The target is calpain-7 from *Paramuricea clavata* (possibly one domain of it), numbered sequentially: MVDIQSLCDDGRKFATEAVKYDEAGDIEQAIFFYSEASDALLKAWSVDNSLNIRSKVENYIARAEELYQHKGNDSVKKPLKSSQQVGDSTSFLFII

The starting binder is a nanobody, also numbered sequentially: EVQLVESGGGLVQAGGSLRLSCVASGITISGRYMAWYRQPPGNERDWVATISNRSTYYADSVKGRFTVSRDNAKNTLYLQMNSLEPEDTATYYCWDYRSGIWGQGTLVTVSS

The two are predicted to dock like this:
């Protein structure tokens, strides 16, 4: 049986790691953790589509794709947002 | 410029099948997260399916009936819809997560 809360918790944890590596300029780790966060949330959303996580899913995927485009390029140093607290879906922009 | 053009919609009888196509230009879709959404008449856009570089994900209401896939050589995303129900009636949209671009939509009407 799928545990939606556990998937959401994983998504939050992976997103926290992703932002940390993104801010540190570790593009490969940032991509990995944004992708893991997205996949966990997509699984949760597959079970309960009423979850208010659409913006998080879209933003984490968008950032992972942006970083992938620049993979191996040391000039990619613009994390979406540094040191902001993760809030609701509308506050995602301050972390990214 | 990114453009997504959906096609393949139409009127179909309940229990029938349709395959929707989304032809992309300005991007290469291989390995890229993309999605299908749908907007039933008078309602909000609902998530249907996402395809990533590694996996596919489906809303519970379409699991086992719909399959998202892509043909990298044709730069085209597909949605195979089987066992259609009247509740599947909606305008179907292709979505590119990176660019945030929607297609213009293709209407699917499922009659009972």
């Amino acid at each position: 049986m799928v545990d939606i809360q556990s998937l959401c918790d994983d998504g939050r944890k992976f997103a926290t790691e992703a932002v940390k590596y993104d801010e540190a300029g570790d593009i490969e780790q940032a991509i990995f953790f944004y992708s893991e966060a997205s996949d966990a949330l997509l699984k949760a959303w597959s079970v309960d589509n009423s979850l208010n996580i659409r913006s998080k899913v879209e933003n984490y995927i968008a950032r992972a794709e942006e970083l992938y485009q620049h993979k191996g390029n040391d000039s990619v140093k613009k994390p979406l947002k540094s040191s902001q607290q993760v809030g609701d879906s509308t506050s995602f922009l301050f972390i990214i | 410029e990114v453009q997504l053009v959906e096609s393949g919609g139409g009127l179909v009888q309940a229990g029938g099948s349709l395959r929707l196509s989304c032809v992309a230009s300005g991007i290469t879709i291989s390995g890229r997260y993309m999605a299908w959404y749908r907007q039933p008449p008078g309602n909000e856009r609902d998530w249907v399916a996402t395809i990533s570089n590694r996996s596919t994900y489906y809303a519970d209401s379409v699991k086992g009936r719909f399959t998202v896939s892509r043909d990298n050589a044709k730069n085209t995303l597909y949605l195979q819809m089987n066992s259609l129900e009247p509740e599947d009636t909606a305008t179907y949209y292709c979505w590119d997560y990176r660019s945030g671009i929607w297609g213009q939509g293709t209407l699917v009407t499922v009659s009972s």

The complexes are computed models, and every outcome below is a prediction drawn from them, not a measurement.

The first mutant changes Y to I at position 33, in CDR1, and Y to I at position 97, in CDR3. The pair is predicted to destabilize the complex, so the starting design remains the baseline. There, the binder's Y33 hydrogen-bonds to the target's D39, rests against I61 and makes a backbone hydrogen bond to E65, while Y97 lies against the target's E58 and I61. The model does not place the new isoleucines reliably, so their contacts cannot be read. A likely factor is the loss of two aromatic rings from the surface around I61, though the pair does not show which replacement matters more.

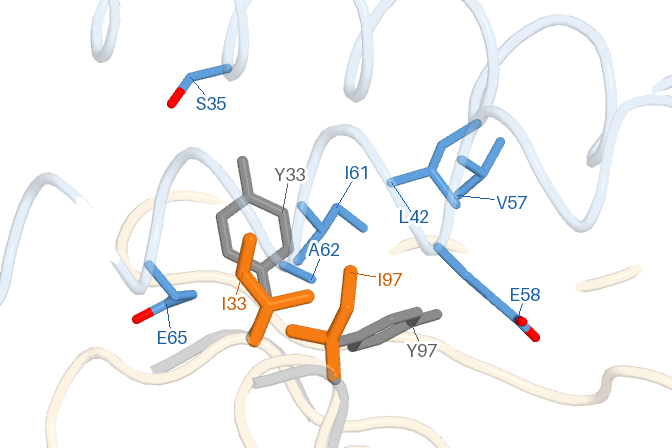
Close-up of Y to I at positions 33 and 97, with old side chains gray, new ones orange and target residues blue, including S35, E58, I61 and E65. Only one of the repeated predictions is pictured each time, with dashes for its possible hydrogen bonds; some don't hold up in repeat predictions, and the text doesn't count them.

The next mutant makes only one of those changes, Y to I at position 33. It too is expected to destabilize the complex, and the baseline stands. Y33 is therefore sensitive on its own. Isoleucine is greasy enough to sit near the target's I61, but it is smaller than tyrosine and has no aromatic ring, which may leave this surface poorly covered. Again the model gives no dependable position for the new side chain.

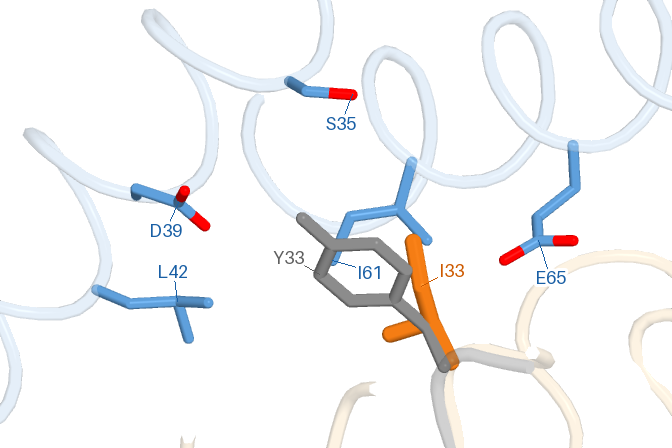
Close-up of Y to I at position 33, laid onto the earlier pose, with the target's S35, D39, L42, I61 and E65.

Now come Y to S at position 33 and Y to T at position 97. Together they are predicted to destabilize the complex strongly, and neither is kept. Both tyrosines face the target's I61 in the baseline, with Y33 also reaching D39 and E65 and Y97 reaching E58. Serine and threonine can still form hydrogen bonds, but they are small and probably cover little of that surface. The new arrangement is uncertain, and the two effects cannot be separated.

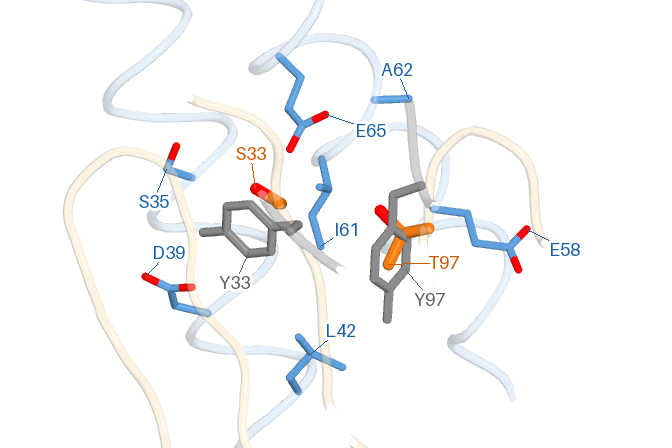
Close-up of Y to S at position 33 and Y to T at position 97, with the target's D39, E58, I61 and E65 among the residues drawn.

In CDR2, the replacement is Y to L at position 57. This mutant is predicted to destabilize the complex, leaving the baseline unchanged. The binder's Y57 hydrogen-bonds to the target's D39 and lies against D39, L42 and K43. Leucine could suit L42, but its side chain cannot hydrogen-bond to D39, a plausible reason for the loss. Its own contacts are not reliably modeled.

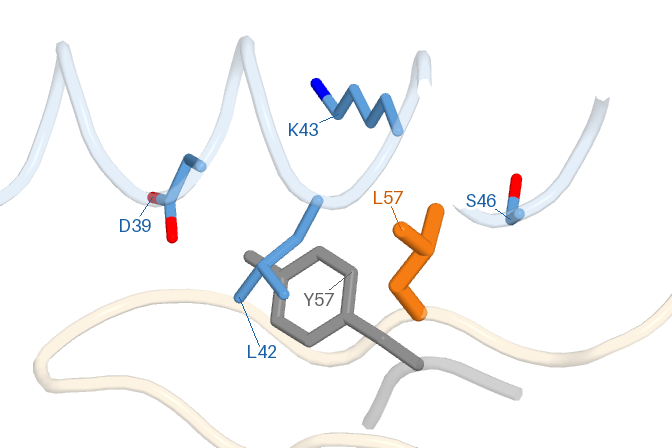
Close-up of Y to L at position 57, with the target's D39, L42, K43 and S46.

Another mutant combines Y to I at position 33 with Y to T at position 58, in CDR2. The prediction is that the two strongly destabilize the complex, and the baseline holds. That is a larger drop than position 33 gives alone with the same isoleucine, which hints that threonine at 58 adds harm. The contacts do not explain how: Y58 meets the target's S46 through a backbone hydrogen bond, which does not depend directly on the side chain, and the mutant's pose is unclear.

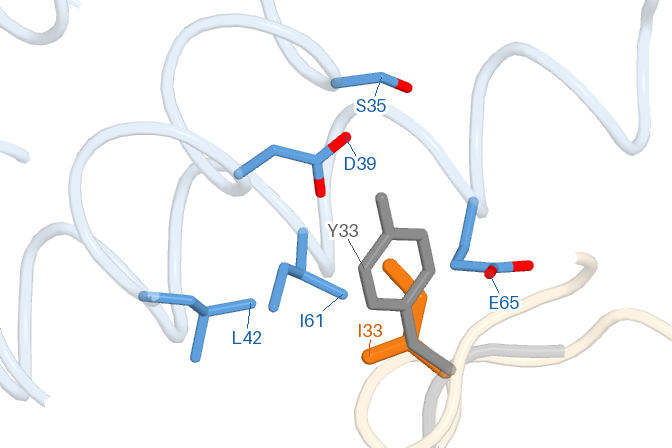
Close-up of Y to I at position 33, laid onto the earlier pose, with the target's S35, D39, L42, I61 and E65.

The next pair is N to I at position 53, in CDR2, and R to W at position 98, in CDR3. It is predicted neither to stabilize nor to destabilize the complex appreciably, so it is not adopted. N53 has no steady target contact, and I53 finds none. R98 lies against the target's E65 and hydrogen-bonds to Q69; W98 lies against E65 and E66 and hydrogen-bonds to E66. One set of contacts may simply offset the other.

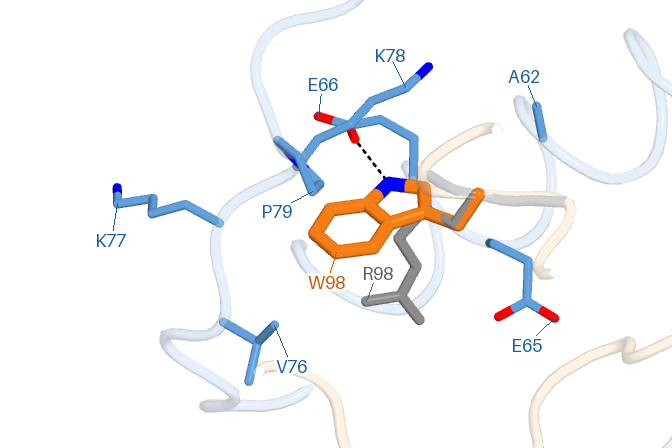
Close-up of R to W at position 98, with the old binder laid onto the new pose and the target's E65, E66 and K77 among the residues drawn.

Position 97 is changed alone here, Y to F. Even this small replacement is predicted to destabilize the complex, and the baseline keeps its tyrosine. Phenylalanine retains the aromatic ring and loses only the hydroxyl, so that polar group may matter. Yet Y97 shows no hydrogen bond in the baseline, only contact with the target's E58 and I61, and F97 is not confidently placed. The contacts leave the result largely unexplained.

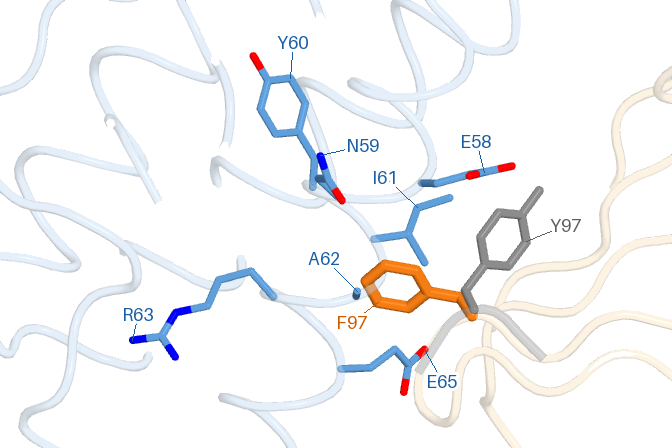
Close-up of Y to F at position 97, laid onto the earlier pose, with the target's E58, I61 and E65 among the residues drawn.

Back in CDR2, the mutant carries Y to H at position 57. It is expected to destabilize the complex strongly, and is dropped. Histidine is aromatic and can hydrogen-bond, but it is smaller than tyrosine and lacks the hydroxyl, so it may not serve the target's D39, L42 and K43 together as Y57 does. No trustworthy pose shows what H57 touches.

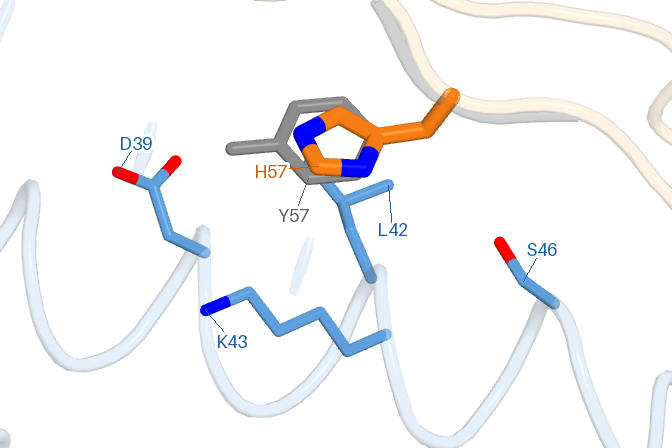
Close-up of Y to H at position 57, laid onto the earlier pose, with the target's D39, L42, K43 and S46.

The following replacement is A to I at position 59, at the end of CDR2. It is predicted to stabilize the complex, and I59 joins the baseline. A59 only grazes the target's S46, whereas I59 rests against both S46 and N49. The neighboring D60 also gains contact with the target's S46 and V47, while R98 gives up its hydrogen bond to Q69. The larger nonpolar side chain probably helps by filling space that alanine leaves open.

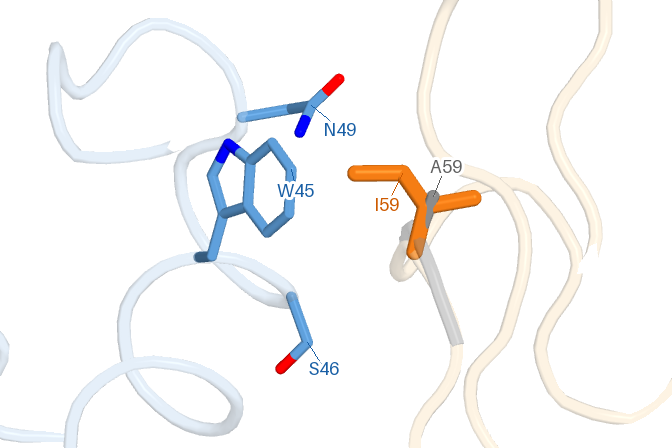
Close-up of A to I at position 59, with the target's W45, S46 and N49.

Two CDR2 changes follow: N to R at position 53 and Y to R at position 58. The pair is predicted to stabilize the complex strongly, and both arginines are carried forward. R53 now lies against the target's Y68, where N53 had no steady partner. R58, like Y58, touches S46 only lightly. Elsewhere, R98 gains contact with E66 but loses its salt bridge with E65, and D60 loses contact with S46. The new contact with Y68 is the clearest candidate for the gain, but the pair does not isolate it.

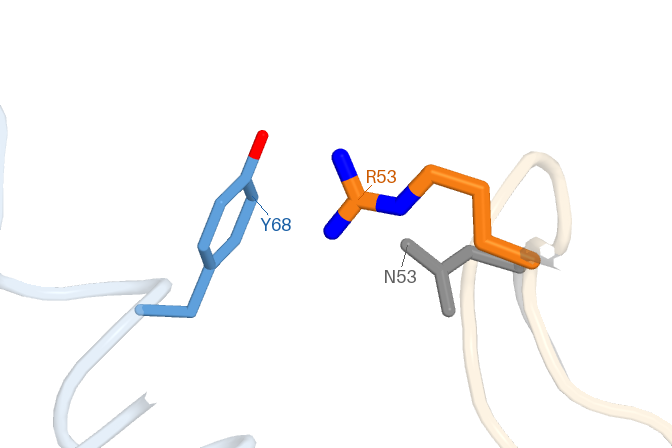
Close-up of N to R at position 53, with the target's Y68.

On this baseline, one mutant pairs Y to I at position 33 with R to V at position 53. Together they are predicted to destabilize the complex strongly, so Y33 and R53 stay. Y33 still reaches the target's D39, I61 and E65, and R53 still lies against Y68. Valine is shorter than arginine and uncharged, and may not span the distance to Y68. The mutant's pose is too uncertain to apportion the loss.

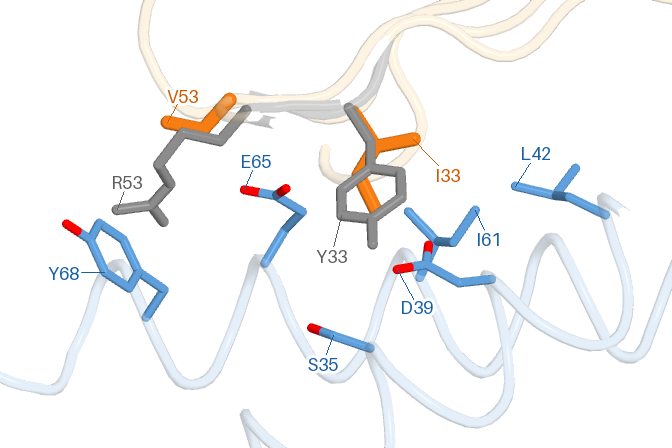
Close-up of Y to I at position 33 and R to V at position 53, laid onto the earlier pose, with the target's D39, I61, E65 and Y68 among the residues drawn.

CDR3 then receives W to Y at position 95 and G to K at position 100. The two are predicted to stabilize the complex, and both enter the baseline. Their own contacts are slight: Y95 brushes the target's E58, as W95 did, and K100 just reaches A62. The clearer change is at R98, which regains a salt bridge with E65 and hydrogen-bonds to that residue's backbone, while losing contact with E66. The benefit may therefore be indirect, and it cannot be divided between the two.

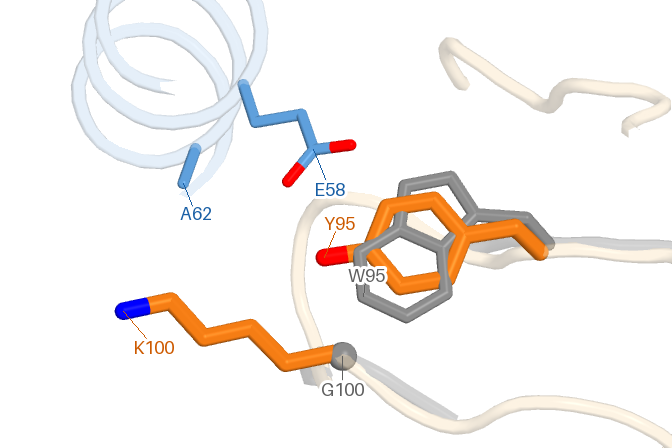
Close-up of W to Y at position 95 and G to K at position 100, with the target's E58 and A62.

Position 33 returns, this time as Y to W. The replacement is predicted to stabilize the complex, and W33 becomes part of the baseline. It gives up Y33's hydrogen bond to the target's D39 and the backbone hydrogen bond to E65. In exchange, W33 lies against S35, S38 and L42 while keeping contact with I61 and E65, and D60 again meets S46. The broad aromatic surface appears to be worth more here than the lost hydrogen bonds.

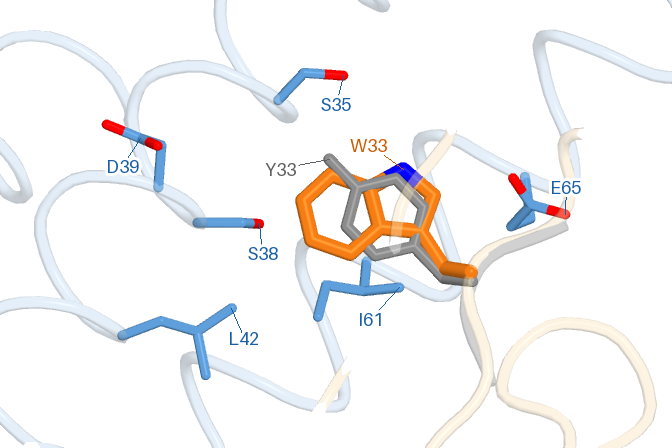
Close-up of Y to W at position 33, with the target's S35, S38, D39, L42, I61 and E65.

The next mutant joins R to K at position 53 with R to Y at position 98. It is predicted to destabilize the complex, and both arginines are retained. In the baseline, R53 hydrogen-bonds to the target's Y68 and lies against it; K53 has no steady contact. Y98 touches E65, E66 and Q69 but, being uncharged, cannot replace R98's salt bridge with E65. W33 also shifts, gaining a backbone hydrogen bond to E65 and losing L42. Either replacement could account for the drop.

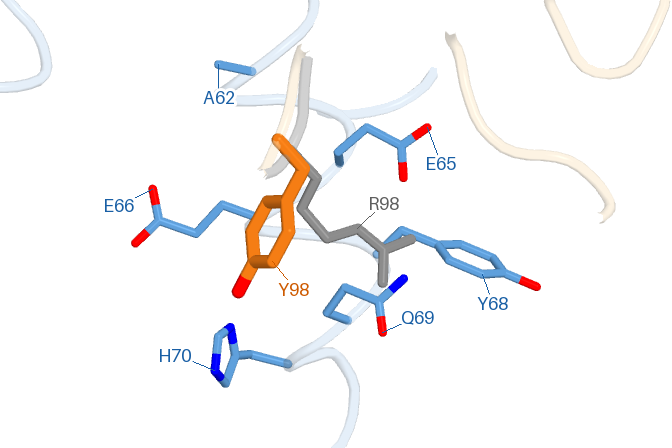
Close-up of R to Y at position 98, with the target's E65, E66, Y68 and Q69 among the residues drawn.

Position 98 is next changed alone, R to I. This mutant is predicted to destabilize the complex, and R98 remains. I98 still lies against the target's E65 and now E66, so contact alone is not enough. What disappears is the salt bridge and hydrogen bond to E65, a sensible explanation since isoleucine has neither charge nor polarity. R53 loses its hydrogen bond to Y68 as well.

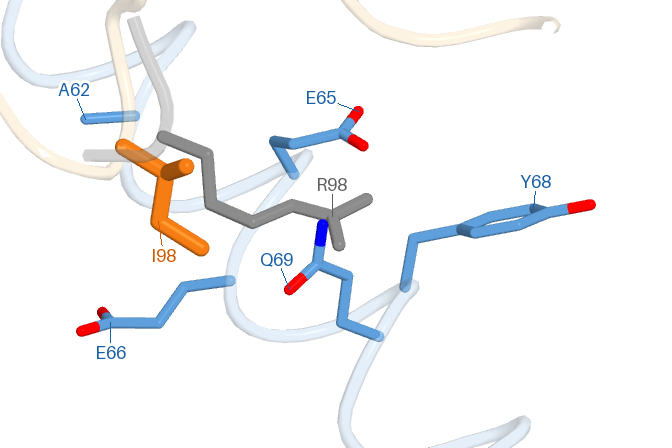
Close-up of R to I at position 98, with the target's A62, E65, E66, Y68 and Q69.

Y to L at position 57 is tried again, now on the improved baseline. Here it is predicted to destabilize the complex strongly, and Y57 stays. L57 has no steady target contact, so the hydrogen bond to D39 and the contacts with D39, L42 and K43 all vanish. W33 gains a backbone hydrogen bond to E65, and R53 exchanges its hydrogen bond to Y68 for a salt bridge with E65. These gains evidently do not compensate for losing tyrosine's mixed polar and aromatic character.

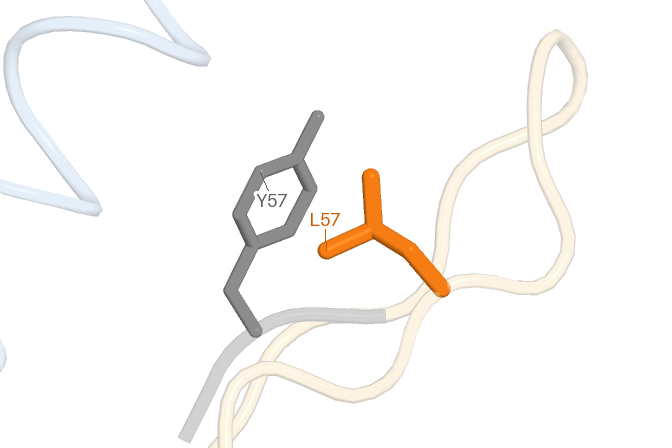
Close-up of Y to L at position 57, with the old binder laid onto the new pose and no target residue close enough to be drawn.

At position 98, the replacement is now R to D. It is predicted to destabilize the complex strongly, and the baseline is unchanged. R98 pairs its positive charge with the target's E65; aspartate brings a negative charge to a patch that holds both E65 and E66. Repulsion is the likely reason, although D98 has no reliable modeled position.

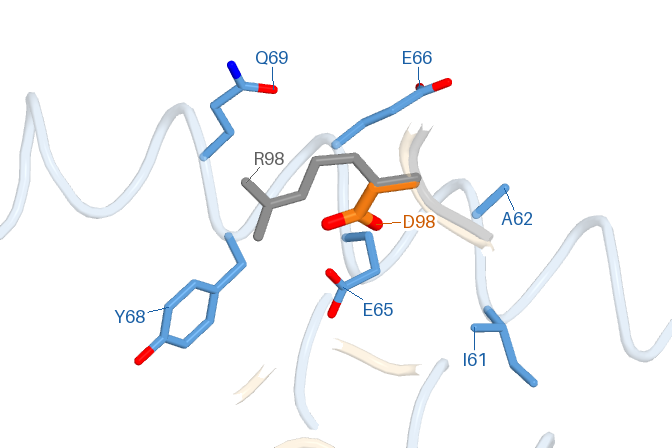
Close-up of R to D at position 98, laid onto the earlier pose, with the target's E65, E66 and Q69 among the residues drawn.

Position 97 changes from Y to M. The mutant is predicted to destabilize the complex strongly, so Y97 is kept. M97 still touches the target's I61 but loses E58, perhaps because methionine is neither aromatic nor able to offer a hydroxyl. The surroundings rearrange too: Y37 moves its hydrogen bond from the target's E58 to the target's R54 and touches W45, Y95 hydrogen-bonds to E58, and hydrogen bonds made by R45 and R98 are lost.

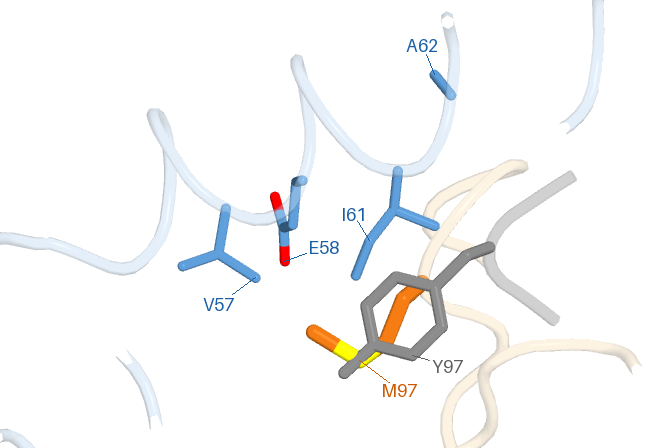
Close-up of Y to M at position 97, with the target's V57, E58, I61 and A62.

Another mutant combines I to H at position 59 with R to K at position 98. The two are predicted to destabilize the complex strongly, and neither is adopted. H59 still lies against the target's N49, but it is more polar than isoleucine. K98 keeps contact with E65 and Q69 and hydrogen-bonds to Q69, yet the salt bridge with E65 is gone, so a positive charge alone does not preserve it. The share of each replacement remains unknown.

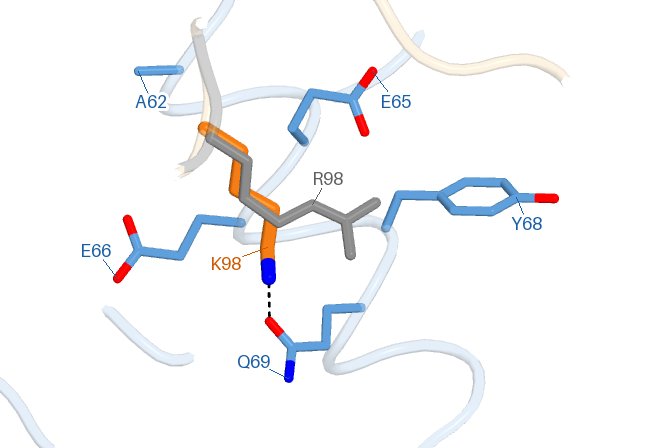
Close-up of R to K at position 98, with the target's A62, E65, E66, Y68 and Q69.

The overall best design is therefore the baseline completed by W33, which also carries R53, R58, I59, Y95 and K100. It is predicted to stabilize the complex strongly relative to the start: EVQLVESGGGLVQAGGSLRLSCVASGITISGRWMAWYRQPPGNERDWVATISRRSTYRIDSVKGRFTVSRDNAKNTLYLQMNSLEPEDTATYYCYDYRSKIWGQGTLVTVSS

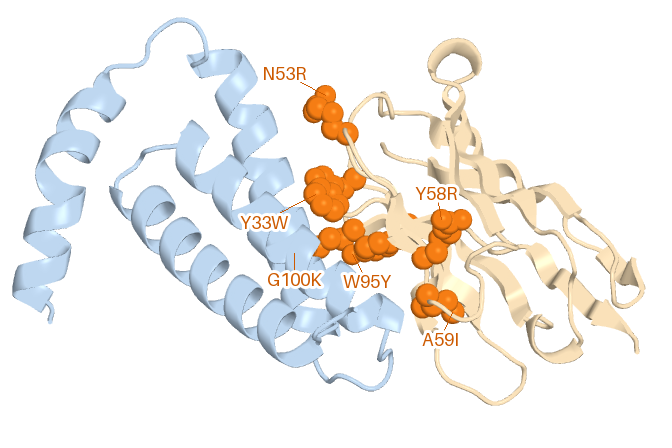
The whole final complex, with the target pale blue, the binder pale orange and the side chains that differ from the start shown as orange spheres.

For this target, the predictions favor a broad aromatic side chain at position 33, set against S35, S38, L42, I61 and E65. Tryptophan is preferred to tyrosine, and isoleucine is unfavorable. Positions 57 and 97 favor tyrosine. At 57 it combines a hydrogen bond to D39 with contact to L42 and K43, which leucine and histidine do not replace. At 97 it lies against E58 and I61, and even phenylalanine is predicted to cost stability, for reasons the contacts leave open.

Position 98 favors arginine beside the acidic E65 and E66. Isoleucine and aspartate are unfavorable, aspartate more so; tyrosine and lysine appear only in losing pairs, and tryptophan only in a neutral pair on the starting design. Arginine at 53 is favored for its reach to Y68, and a nonpolar isoleucine at 59 for its contact near N49, though the evidence against other choices at these improved positions comes from pairs. R58, Y95 and K100 also arrive in pairs, so their separate value is unproven.

Y37, W47, T50, the binder's R54 and D60 complete the modeled interface but are not tested by replacement, so keeping them is the cautious choice. Above all, the predictions advise against trading the key tyrosines for small or purely aliphatic side chains, and against placing negative charge opposite E65 and E66.